User: What surface of the target does this antibody Fv cover? The target is a Phage-Barnase-EndoU-ColicinE5/D-RelE like nuclease 3 domain-containing protein.

Target: MNKITAAGYDPLIKRDGNVFNKYGEPLADSREVAELLSVDHSRLVEDIYDLEVPDDIYFANFTPDFVREGRKFIWVFYMTHIGYDLLVRKYRKKPVRCREGVAKRDTVEGGVP

Starting design: VH: QVQLQESGPGLVKPSETLSLTCTVSGFDVSDSKLHWVRQAPGKGLEWLGVIFNGVITHYNTPFTSRLTISVDTSKNQFSLKLSSVTAADTAVYYCARFDWTYIKHWGQGTLVTVSS VL: EIVLTQSPDFQSVTPKEKVTITCRASQSVGINLHWYQQKPDQSPKLLIKHGKPDGSGIPSRFSGSGSGTDFTLTINSLEAEDAATYYCQQTNDLPLTFGQGTKLEIK

In silico complex, binder last:
Amino acid sequence: MNKITAAGYDPLIKRDGNVFNKYGEPLADSREVAELLSVDHSRLVEDIYDLEVPDDIYFANFTPDFVREGRKFIWVFYMTHIGYDLLVRKYRKKPVRCREGVAKRDTVEGGVP
Amino acid sequence: QVQLQESGPGLVKPSETLSLTCTVSGFDVSDSKLHWVRQAPGKGLEWLGVIFNGVITHYNTPFTSRLTISVDTSKNQFSLKLSSVTAADTAVYYCARFDWTYIKHWGQGTLVTVSS
Amino acid sequence: EIVLTQSPDFQSVTPKEKVTITCRASQSVGINLHWYQQKPDQSPKLLIKHGKPDGSGIPSRFSGSGSGTDFTLTINSLEAEDAATYYCQQTNDLPLTFGQGTKLEIK
């Protein structure tokens, strides 16, 4: 099954240097995510292409854009919080363990700003 | 269902402007990355340029002074104008659309001959 | 600009044989390399995107491999309908570029 249908993409809303989905959620730029995770951006983009998640989850949480970077255009992805969480599992060696009914986010190290 | 179709004159005189229109359905021209590609008879495919989301254009280097790609959102069309044509511009012209990060949907192509 | 060089330019092949077409990029394109099939008087048809078939409508005999600068399109057990011209194409950089094409004919 194709990851993208001919019926198209959800539009990105670009405002004041930030990017949002149609629901108003701020999206993370893959370039900034690559810096945060200390990985090469090209490799991060390849990892996003190779994510094995259901299509409906994938397309809801990752949106590609072809953007100017200096004199060149490059592919970036804008991702939701859920997209980010799905992606970072690849870079963690430890499994994410959640207690049943807990799944607390307050103290989980996952975020590394 | 995504569809693209080229239209325009099949014959253009040297030094004049080649003008083509691509009529699309199944998506809005303002929400897409849309390309023009051409193929001279018996030759390979040559990318001419793209318009991003109806606003930002990028043209292949040999065409930067002669090529204009634009949209008409009210008709859901985008177009190509190539000025100062010569016989070297004789080709089948395709309009095409990115699907995510690759070109998937193509028009059927229209032959434009540049001849006196 | 990234130059894509295909090999061979032309090949006459016997049905049921394995066919391998290569595409070499003048600089890395990562996984942003795609393959198109074009039959006479038709638009190009996307076969392989990012090294994977476009969808279930693509016969399983077609596969793509490679990353960076060296890429291969493989047709395992060629069929008569596969006679066509094949192009690689990169979307890593603008301008977008195509290989020069590989024409396959049936012996």
């Amino acid at each position: 099954m194709n990851k993208i249908t001919a019926a198209g993409y959800d539009p990105l809303i670009k405002r004041d240097g930030n990017v949002f989905n149609k629901y108003g959620e701020p999206l993370a730029d893959s370039r900034e995510v690559a810096e945060l995770l200390s990985v090469d951006h090209s490799r991060l983009v390849e990892d996003i292409y190779d994510l094995e998640v259901p299509d409906d989850i994938y397309f809801a949480n990752f949106t590609p854009d072809f953007v100017r970077e200096g004199r060149k255009f490059i592919w970036v992805f804008y991702m939701t919080h859920i997209g980010y969480d799905l992606l970072v599992r690849k870079y963690r060696k430890k499994p994410v363990r959640c207690r049943e009914g807990v799944a607390k986010r307050d103290t989980v190290e996952g975020g590394v700003p | 269902q995504v569809q693209l179709q080229e239209s325009g004159p099949g014959l253009v005189k040297p030094s004049e402007t080649l003008s083509l229109t691509c009529t699309v359905s199944g998506f809005d021209v303002s929400d897409s990355k849309l390309h023009w590609v051409r193929q001279a008879p018996g030759k390979g495919l040559e990318w001419l340029g793209v318009i991003f989301n109806g606003v930002i254009t990028h043209y292949n280097t040999p065409f930067t002074s002669r090529l204009t790609i634009s949209v008409d959102t009210s008709k859901n069309q985008f177009s190509l104008k190539l000025s100062s044509v010569t016989a070297a511009d004789t080709a089948v012209y395709y309009c095409a659309r990115f699907d995510w990060t690759y070109i998937k949907h193509w028009g059927q192509g229209t032959l434009v001959t540049v001849s006196s | 600009e990234i130059v894509l060089t295909q090999s061979p330019d032309f090949q006459s092949v016997t049905p049921k044989e394995k066919v391998t077409i290569t595409c070499r990029a003048s600089q890395s394109v990562g996984i942003n390399l795609h393959w198109y099939q074009q039959k006479p008087d038709q638009s190009p048809k996307l076969l392989i995107k990012h090294g994977k078939p476009d969808g279930s409508g693509i016969p399983s005999r077609f596969s793509g491999s490679g990353s960076g600068t060296d890429f291969t399109l493989t047709i395992n057990s060629l069929e008569a309908e596969d006679a066509a011209t094949y192009y690689c194409q990169q979307t890593n950089d603008l301008p977008l570029t195509f290989g020069q094409g590989t024409k396959l004919e049936i012996k």

Advisor: It covers a largely aromatic surface: the target's Phe66, Phe73, Trp75 and Phe77 on strands, and Tyr49 and Tyr58 on helices, along with the acidic Glu46, Asp50 and Asp65. All structures and binding outcomes here are a computer model's predictions, not measurements. Binder residues are marked VH or VL, and numbering runs sequentially along each chain. Each trial is compared with the parent, the best design so far.

User: True or false: VL Gly51 to Arg strengthens predicted binding.

Advisor: True, predicted binding improves. The glycine, in CDR-L2, has no steady contact with the target, whereas arginine reaches the target's Asp50 and forms a salt bridge. VL Lys52 gives up its own bridge to that aspartate, so arginine may simply be the better placed partner. This variant becomes the parent.

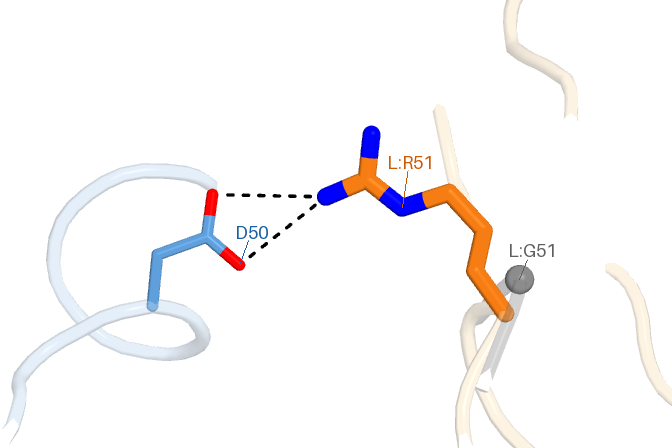
VL Gly51 to Arg beside the target's Asp50, with the old residue gray, the new one orange and the target blue. Dashes in these pictures mark polar contacts in a single prediction; only those that persist from model to model count as bonds in the text.

User: For VL Arg51 to Ser, in which direction, if any, does modelled binding move?

Advisor: Downward: modelled binding deteriorates sharply. Serine is short and uncharged, and it loses the salt bridge to the target's Asp50 with nothing in return. Polarity alone seems insufficient here, and arginine stays.

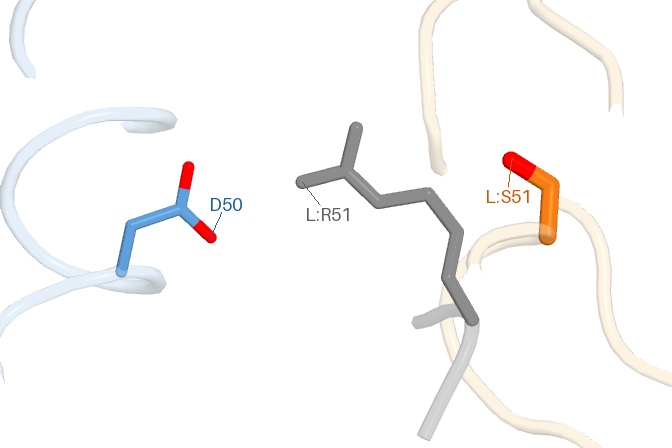
VL Arg51 to Ser, with the target's Asp50.

User: Is VH Arg97 to Gly worth synthesizing if my goal is tighter binding?

Advisor: No, it is predicted to bind far worse. This CDR-H3 arginine has no steady target contact in the parent, so lost contacts don't explain the result. The variant cannot be placed on the target with confidence, perhaps because flexible glycine unsettles the base of the loop.

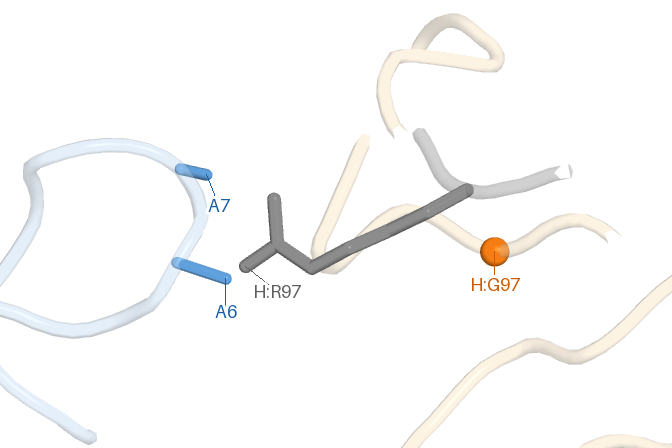
VH Arg97 to Gly, with the target's Ala6 and Ala7.

User: True or false: with VH Trp100 to Phe, the binder is no longer expected to bind as well as the parent.

Advisor: False; it is now expected to bind better. In CDR-H3, tryptophan lies against the target's Gly8, Tyr9, Tyr58, Phe59, Phe62, Pro64 and Phe77. Phenylalanine keeps Tyr58, Phe59, Pro64 and Phe77. The smaller ring may sit more comfortably in this hydrophobic cluster despite touching less of the target. The change is carried forward.

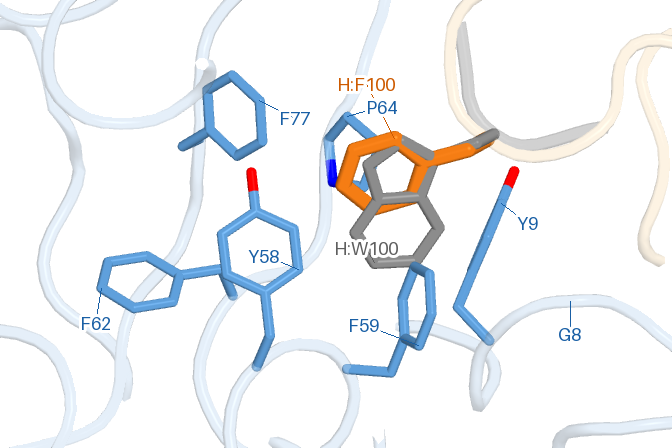
VH Trp100 to Phe among target residues including Tyr58, Phe59, Pro64 and Phe77.

User: Does VH Thr101 to Tyr represent an improvement?

Advisor: No, a large predicted regression. Threonine nestles against the target's Tyr49, Pro64 and Trp75. Tyrosine instead meets Phe66 and Phe73, hydrogen bonding to the Phe66 backbone, and the binder shifts. New contacts form elsewhere, but VH Lys33 loses its salt bridge to the target's Asp65, while VH His58 and VH Phe98 lose their aromatic partners. The ring is probably too large for threonine's space.

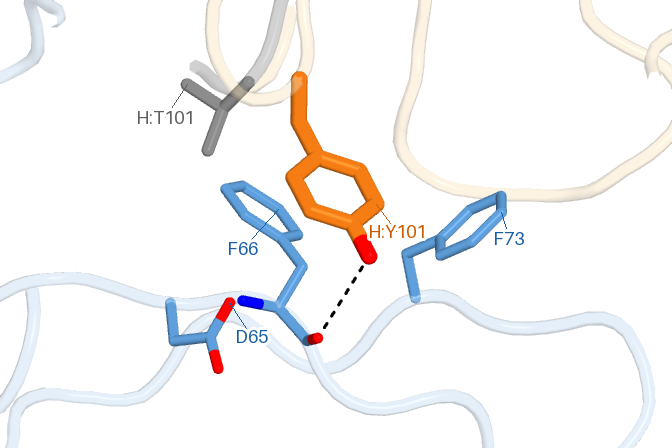
VH Thr101 to Tyr, parent overlaid on variant, with the target's Asp65, Phe66 and Phe73.

User: True or false: VH Gly26 to His strengthens computed binding.

Advisor: False; computed binding is essentially unchanged. This CDR-H1 glycine only grazes the target's Ala6 and Ala7, and histidine finds no lasting partner. Elsewhere, VH Arg97 gains contact with the target's Tyr9, and VH His58 leaves the target's Phe73. The parent keeps glycine.

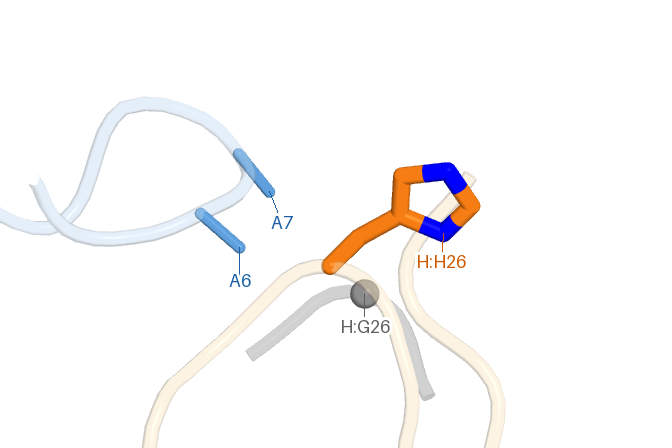
VH Gly26 to His, with the target's Ala6 and Ala7.

User: For VL Leu94 to Thr, which way does the prediction go?

Advisor: Downward: predicted binding is much weaker. Leucine in CDR-L3 rests on the target's Phe66 and Phe73, while the shorter, more polar threonine reaches only Phe66. A new salt bridge from VL Asp93 to the target's Lys72 apparently cannot make up for the lost hydrophobic cover.

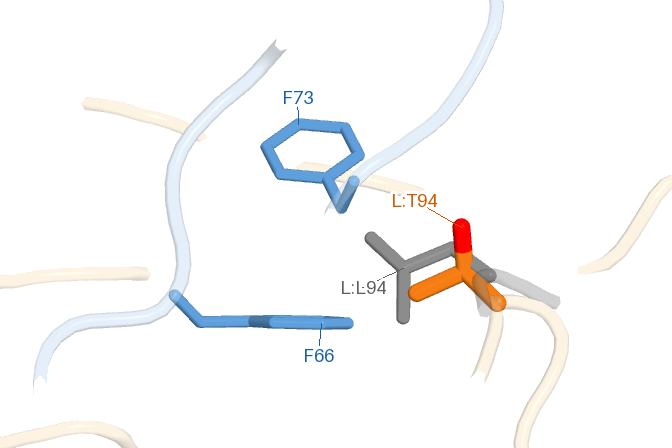
VL Leu94 to Thr, with the target's Phe66 and Phe73.

User: Is VL Arg51 to Tyr worth making for tighter binding?

Advisor: No, it is expected to bind worse. Tyrosine still reaches the target's Asp50, but with a hydrogen bond in place of the salt bridge. VH Asp31 and VH Phe100 pick up contacts with the target's Pro11 and Tyr49, respectively, without rescuing the variant. Taken with glycine and serine, this suggests that the positive charge matters.

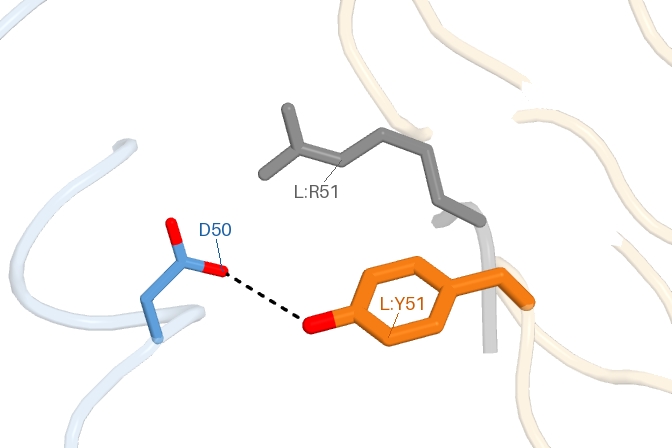
VL Arg51 to Tyr, with the target's Asp50.

User: True or false: with VL Asn92 to Tyr, modelled binding falls short of the parent's.

Advisor: False; it binds about as well in the model. Either side chain at this CDR-L3 position merely brushes the target's Phe66 and Phe73, so the added ring finds little to do. VL Ile31 loses contact with the target's Glu46 at no evident cost. Asparagine stays.

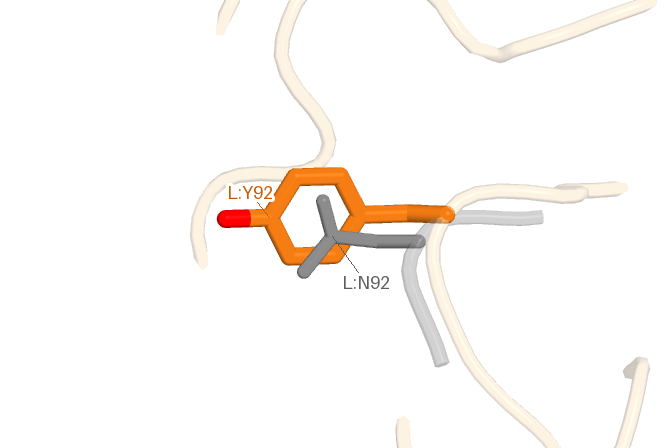
VL Asn92 to Tyr, with no target residue near enough to draw.

User: Is VH Phe100 to Ile an improvement?

Advisor: No, a large regression in computed binding. Isoleucine keeps the target's Pro64 but trades Tyr58, Phe59 and Phe77 for Ile4, Thr5, Ala6 and Asp65. The binder shifts, taking VH Phe98 off the target's Trp75 and VH Thr101 off its Tyr49. Since both tryptophan and phenylalanine occupy the cluster, it seems to need a flat aromatic ring as well as hydrophobicity.

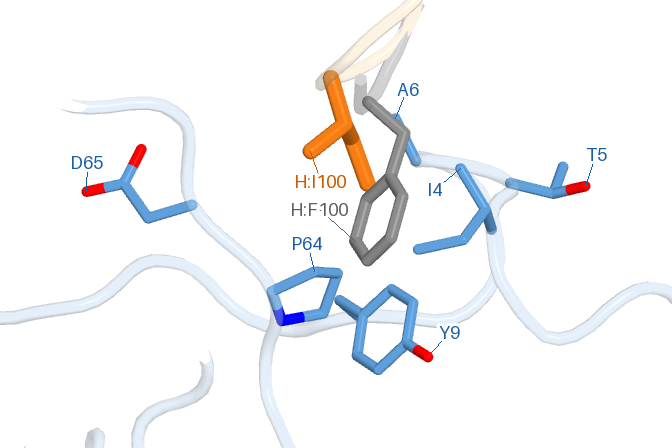
VH Phe100 to Ile, parent overlaid on variant, with target residues including Ile4, Pro64 and Asp65.

User: True or false: VL Ile31 to Val strengthens predicted binding.

Advisor: False; predicted binding stays about level. Valine is a carbon smaller, yet from CDR-L1 it touches the same helical target residues, Glu46 and Tyr49. That extra carbon appears to contribute little. The parent is unchanged.

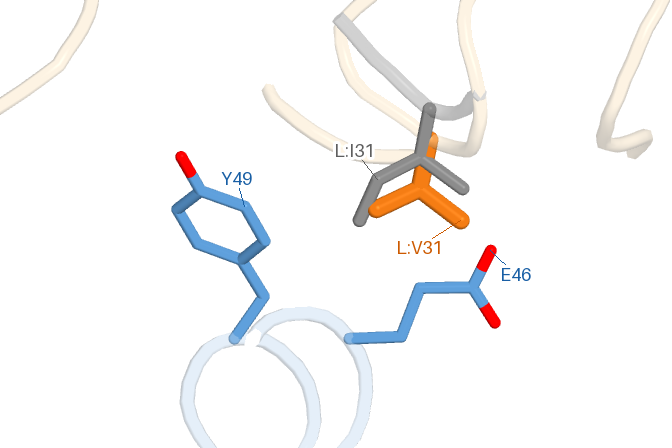
VL Ile31 to Val, with the target's Glu46 and Tyr49.

User: For VH Asp99 to Ser, what is the direction of any effect?

Advisor: Modelled binding moves neither up nor down. This CDR-H3 aspartate has no steady partner on the target, and serine only skims the target's Ala7. The negative charge looks dispensable, but the change is not kept.

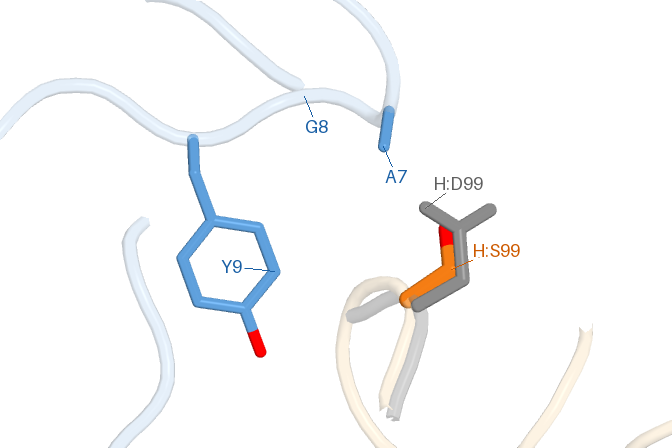
VH Asp99 to Ser, with the target's Ala7, Gly8 and Tyr9.

User: If I want tighter binding, should I synthesize VH Arg97 to Trp?

Advisor: No, its predicted binding is far worse. Arginine makes only glancing contact with the target's Ala6 in this parent, too little to explain the drop, and no reliable pose emerges with tryptophan. As both tiny and bulky replacements fare badly, arginine may support the shape of CDR-H3.

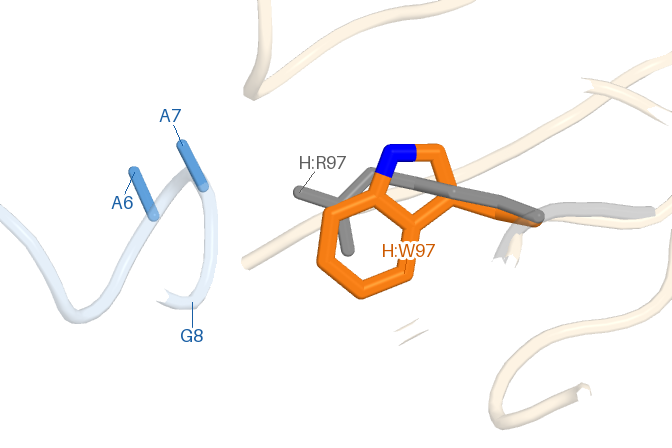
VH Arg97 to Trp, laid onto the parent's pose, with the target's Ala6, Ala7 and Gly8.

User: True or false: with VL Ile31 to Leu, the binder no longer matches the parent in predicted binding strength.

Advisor: False, in that it loses nothing: it is predicted to bind better. Leucine touches the target's Glu46 and Tyr49 just as isoleucine and valine do, and the differences appear nearby. VL Asn32 now presses against the target's Tyr49, while VL Lys52 contacts the target's Asp50 and hydrogen bonds to its Leu51 backbone. Leucine branches farther from the backbone than the other two, which may let these neighbors settle closer. This is the new parent.

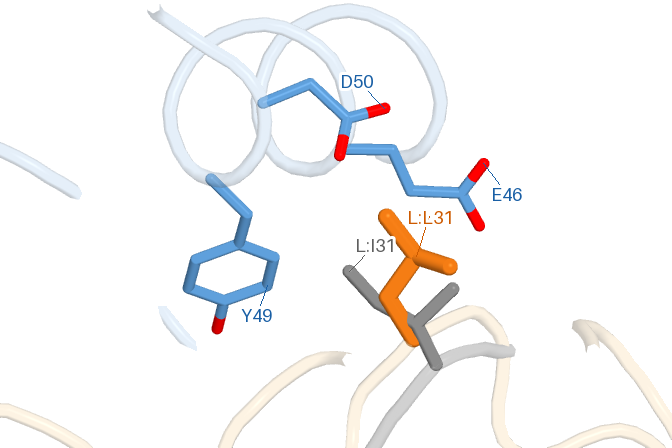
VL Ile31 to Leu, with the target's Glu46, Tyr49 and Asp50.

User: Does VL Asp93 to Glu improve on it?

Advisor: No; computed binding is neither better nor worse. The CDR-L3 aspartate lies against the target's Lys72 and hydrogen bonds to its Phe73 backbone, whereas the longer glutamate just brushes Phe66. Gains elsewhere may offset this: VH Phe52 meets the target's Phe66, and VH Asp99 hydrogen bonds to the target's Tyr9. Aspartate stays.

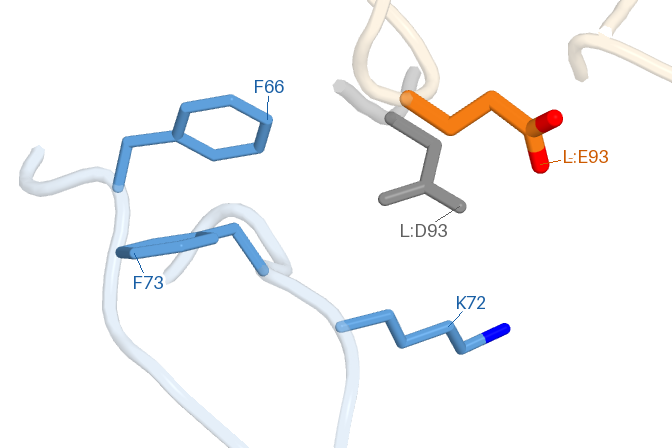
VL Asp93 to Glu, with the target's Phe66, Lys72 and Phe73.

User: True or false: VL Leu94 to Tyr strengthens modelled binding.

Advisor: False; modelled binding gets much weaker. The binder adopts a different pose, with tyrosine on the target's Ala7 instead of Phe66 and Phe73. Alongside the threonine trial, this suggests a site that needs a nonpolar side chain of about leucine's size.

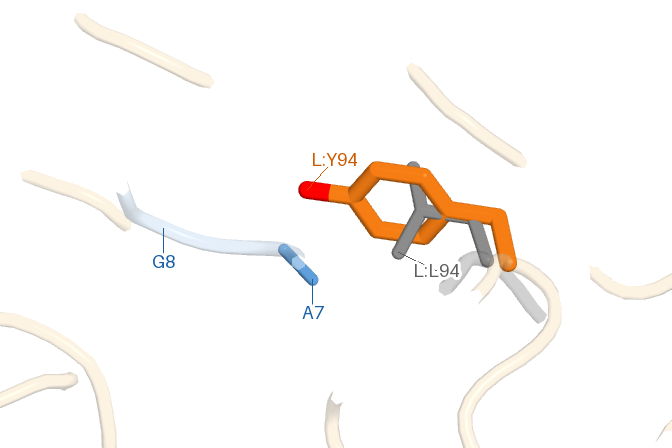
VL Leu94 to Tyr, parent overlaid on variant, with the target's Ala7 and Gly8.

User: Which way, if any, does VL Lys52 to Tyr move the prediction?

Advisor: Downward: expected binding falls steeply. In the parent, this CDR-L2 lysine hydrogen bonds to the backbone of the target's Tyr49 and Leu51, lies along Asp50 and forms a salt bridge with Glu52. The variant has no dependable pose. A rigid, neutral ring probably cannot replace a flexible, charged amine among those oxygens.

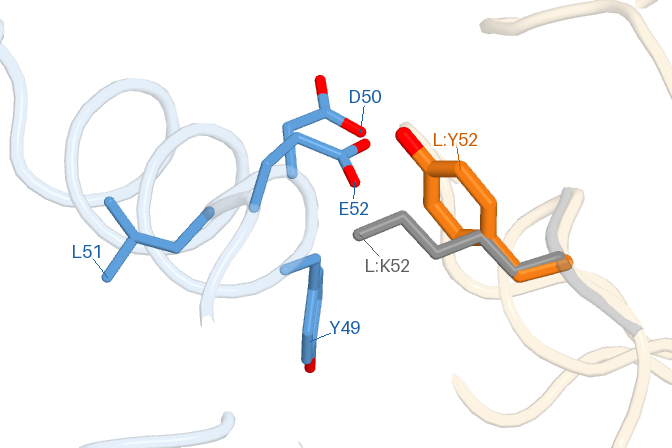
VL Lys52 to Tyr, laid onto the parent's pose, with the target's Tyr49, Asp50, Leu51 and Glu52.

User: Is VH Tyr102 to Asn worth synthesizing for tighter binding?

Advisor: No, it is predicted to bind much worse. The tyrosine only lightly touches the target's Phe59, and asparagine makes no steady contact, yet the binder takes a different pose. So small a contact hardly explains this; the ring may instead brace CDR-H3.

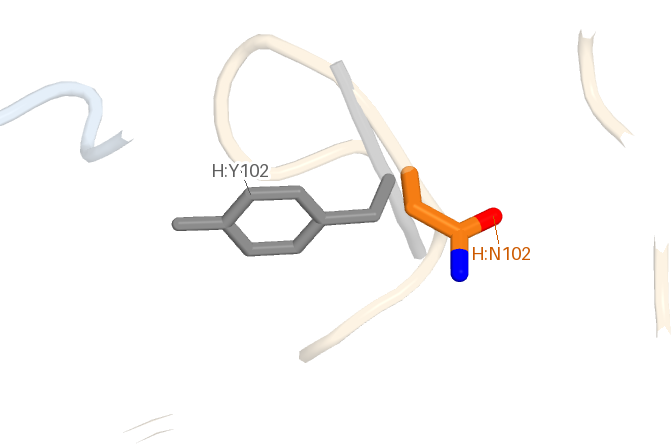
VH Tyr102 to Asn, parent overlaid on variant, with no target residue near enough to draw.

User: Which design ranks best overall?

Advisor: The one combining VL Gly51 to Arg, VH Trp100 to Phe and VL Ile31 to Leu. It is predicted to bind far better than the starting design, and its interface is modelled with confidence.

Final design: VH: QVQLQESGPGLVKPSETLSLTCTVSGFDVSDSKLHWVRQAPGKGLEWLGVIFNGVITHYNTPFTSRLTISVDTSKNQFSLKLSSVTAADTAVYYCARFDFTYIKHWGQGTLVTVSS VL: EIVLTQSPDFQSVTPKEKVTITCRASQSVGLNLHWYQQKPDQSPKLLIKHRKPDGSGIPSRFSGSGSGTDFTLTINSLEAEDAATYYCQQTNDLPLTFGQGTKLEIK

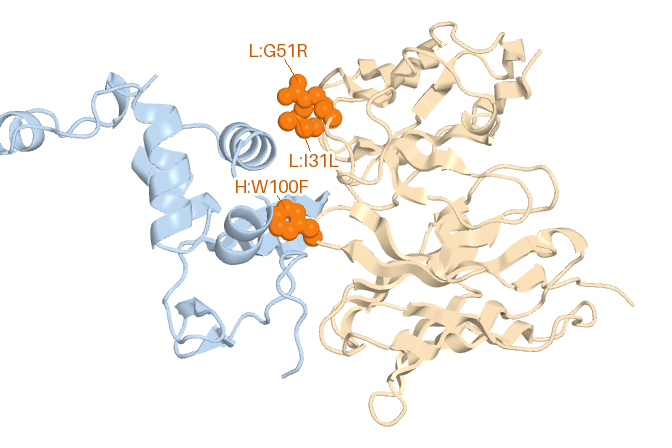
The whole final complex, with the target pale blue, the binder pale orange and side chains that differ from the start as orange spheres.

User: What does this target want from a binder?

Advisor: The predictions favor closely fitted side chains on its aromatic surface. That means phenylalanine at VH 100 for the target's cluster around Tyr58 and Phe77, compact threonine at VH 101, leucine at VL 94 across the target's Phe66 and Phe73, and leucine at VL 31 beside its Tyr49.

They also favor positive charges facing the target's acids: VL Arg51 for Asp50, and VL Lys52 for Glu52 and the nearby backbone. VH Lys33 pairs similarly with Asp65, though no trial changes it.

They favor keeping VH Arg97 and VH Tyr102 despite their scant target contact, while the changes tried at VH 26, VH 99, VL 92 and VL 93 make little difference. They weigh against removing the charge at VL 51 or VL 52, losing the ring at VH 100, shrinking VL 94 to a polar residue, and putting a bulky tyrosine at VH 101 or VL 94.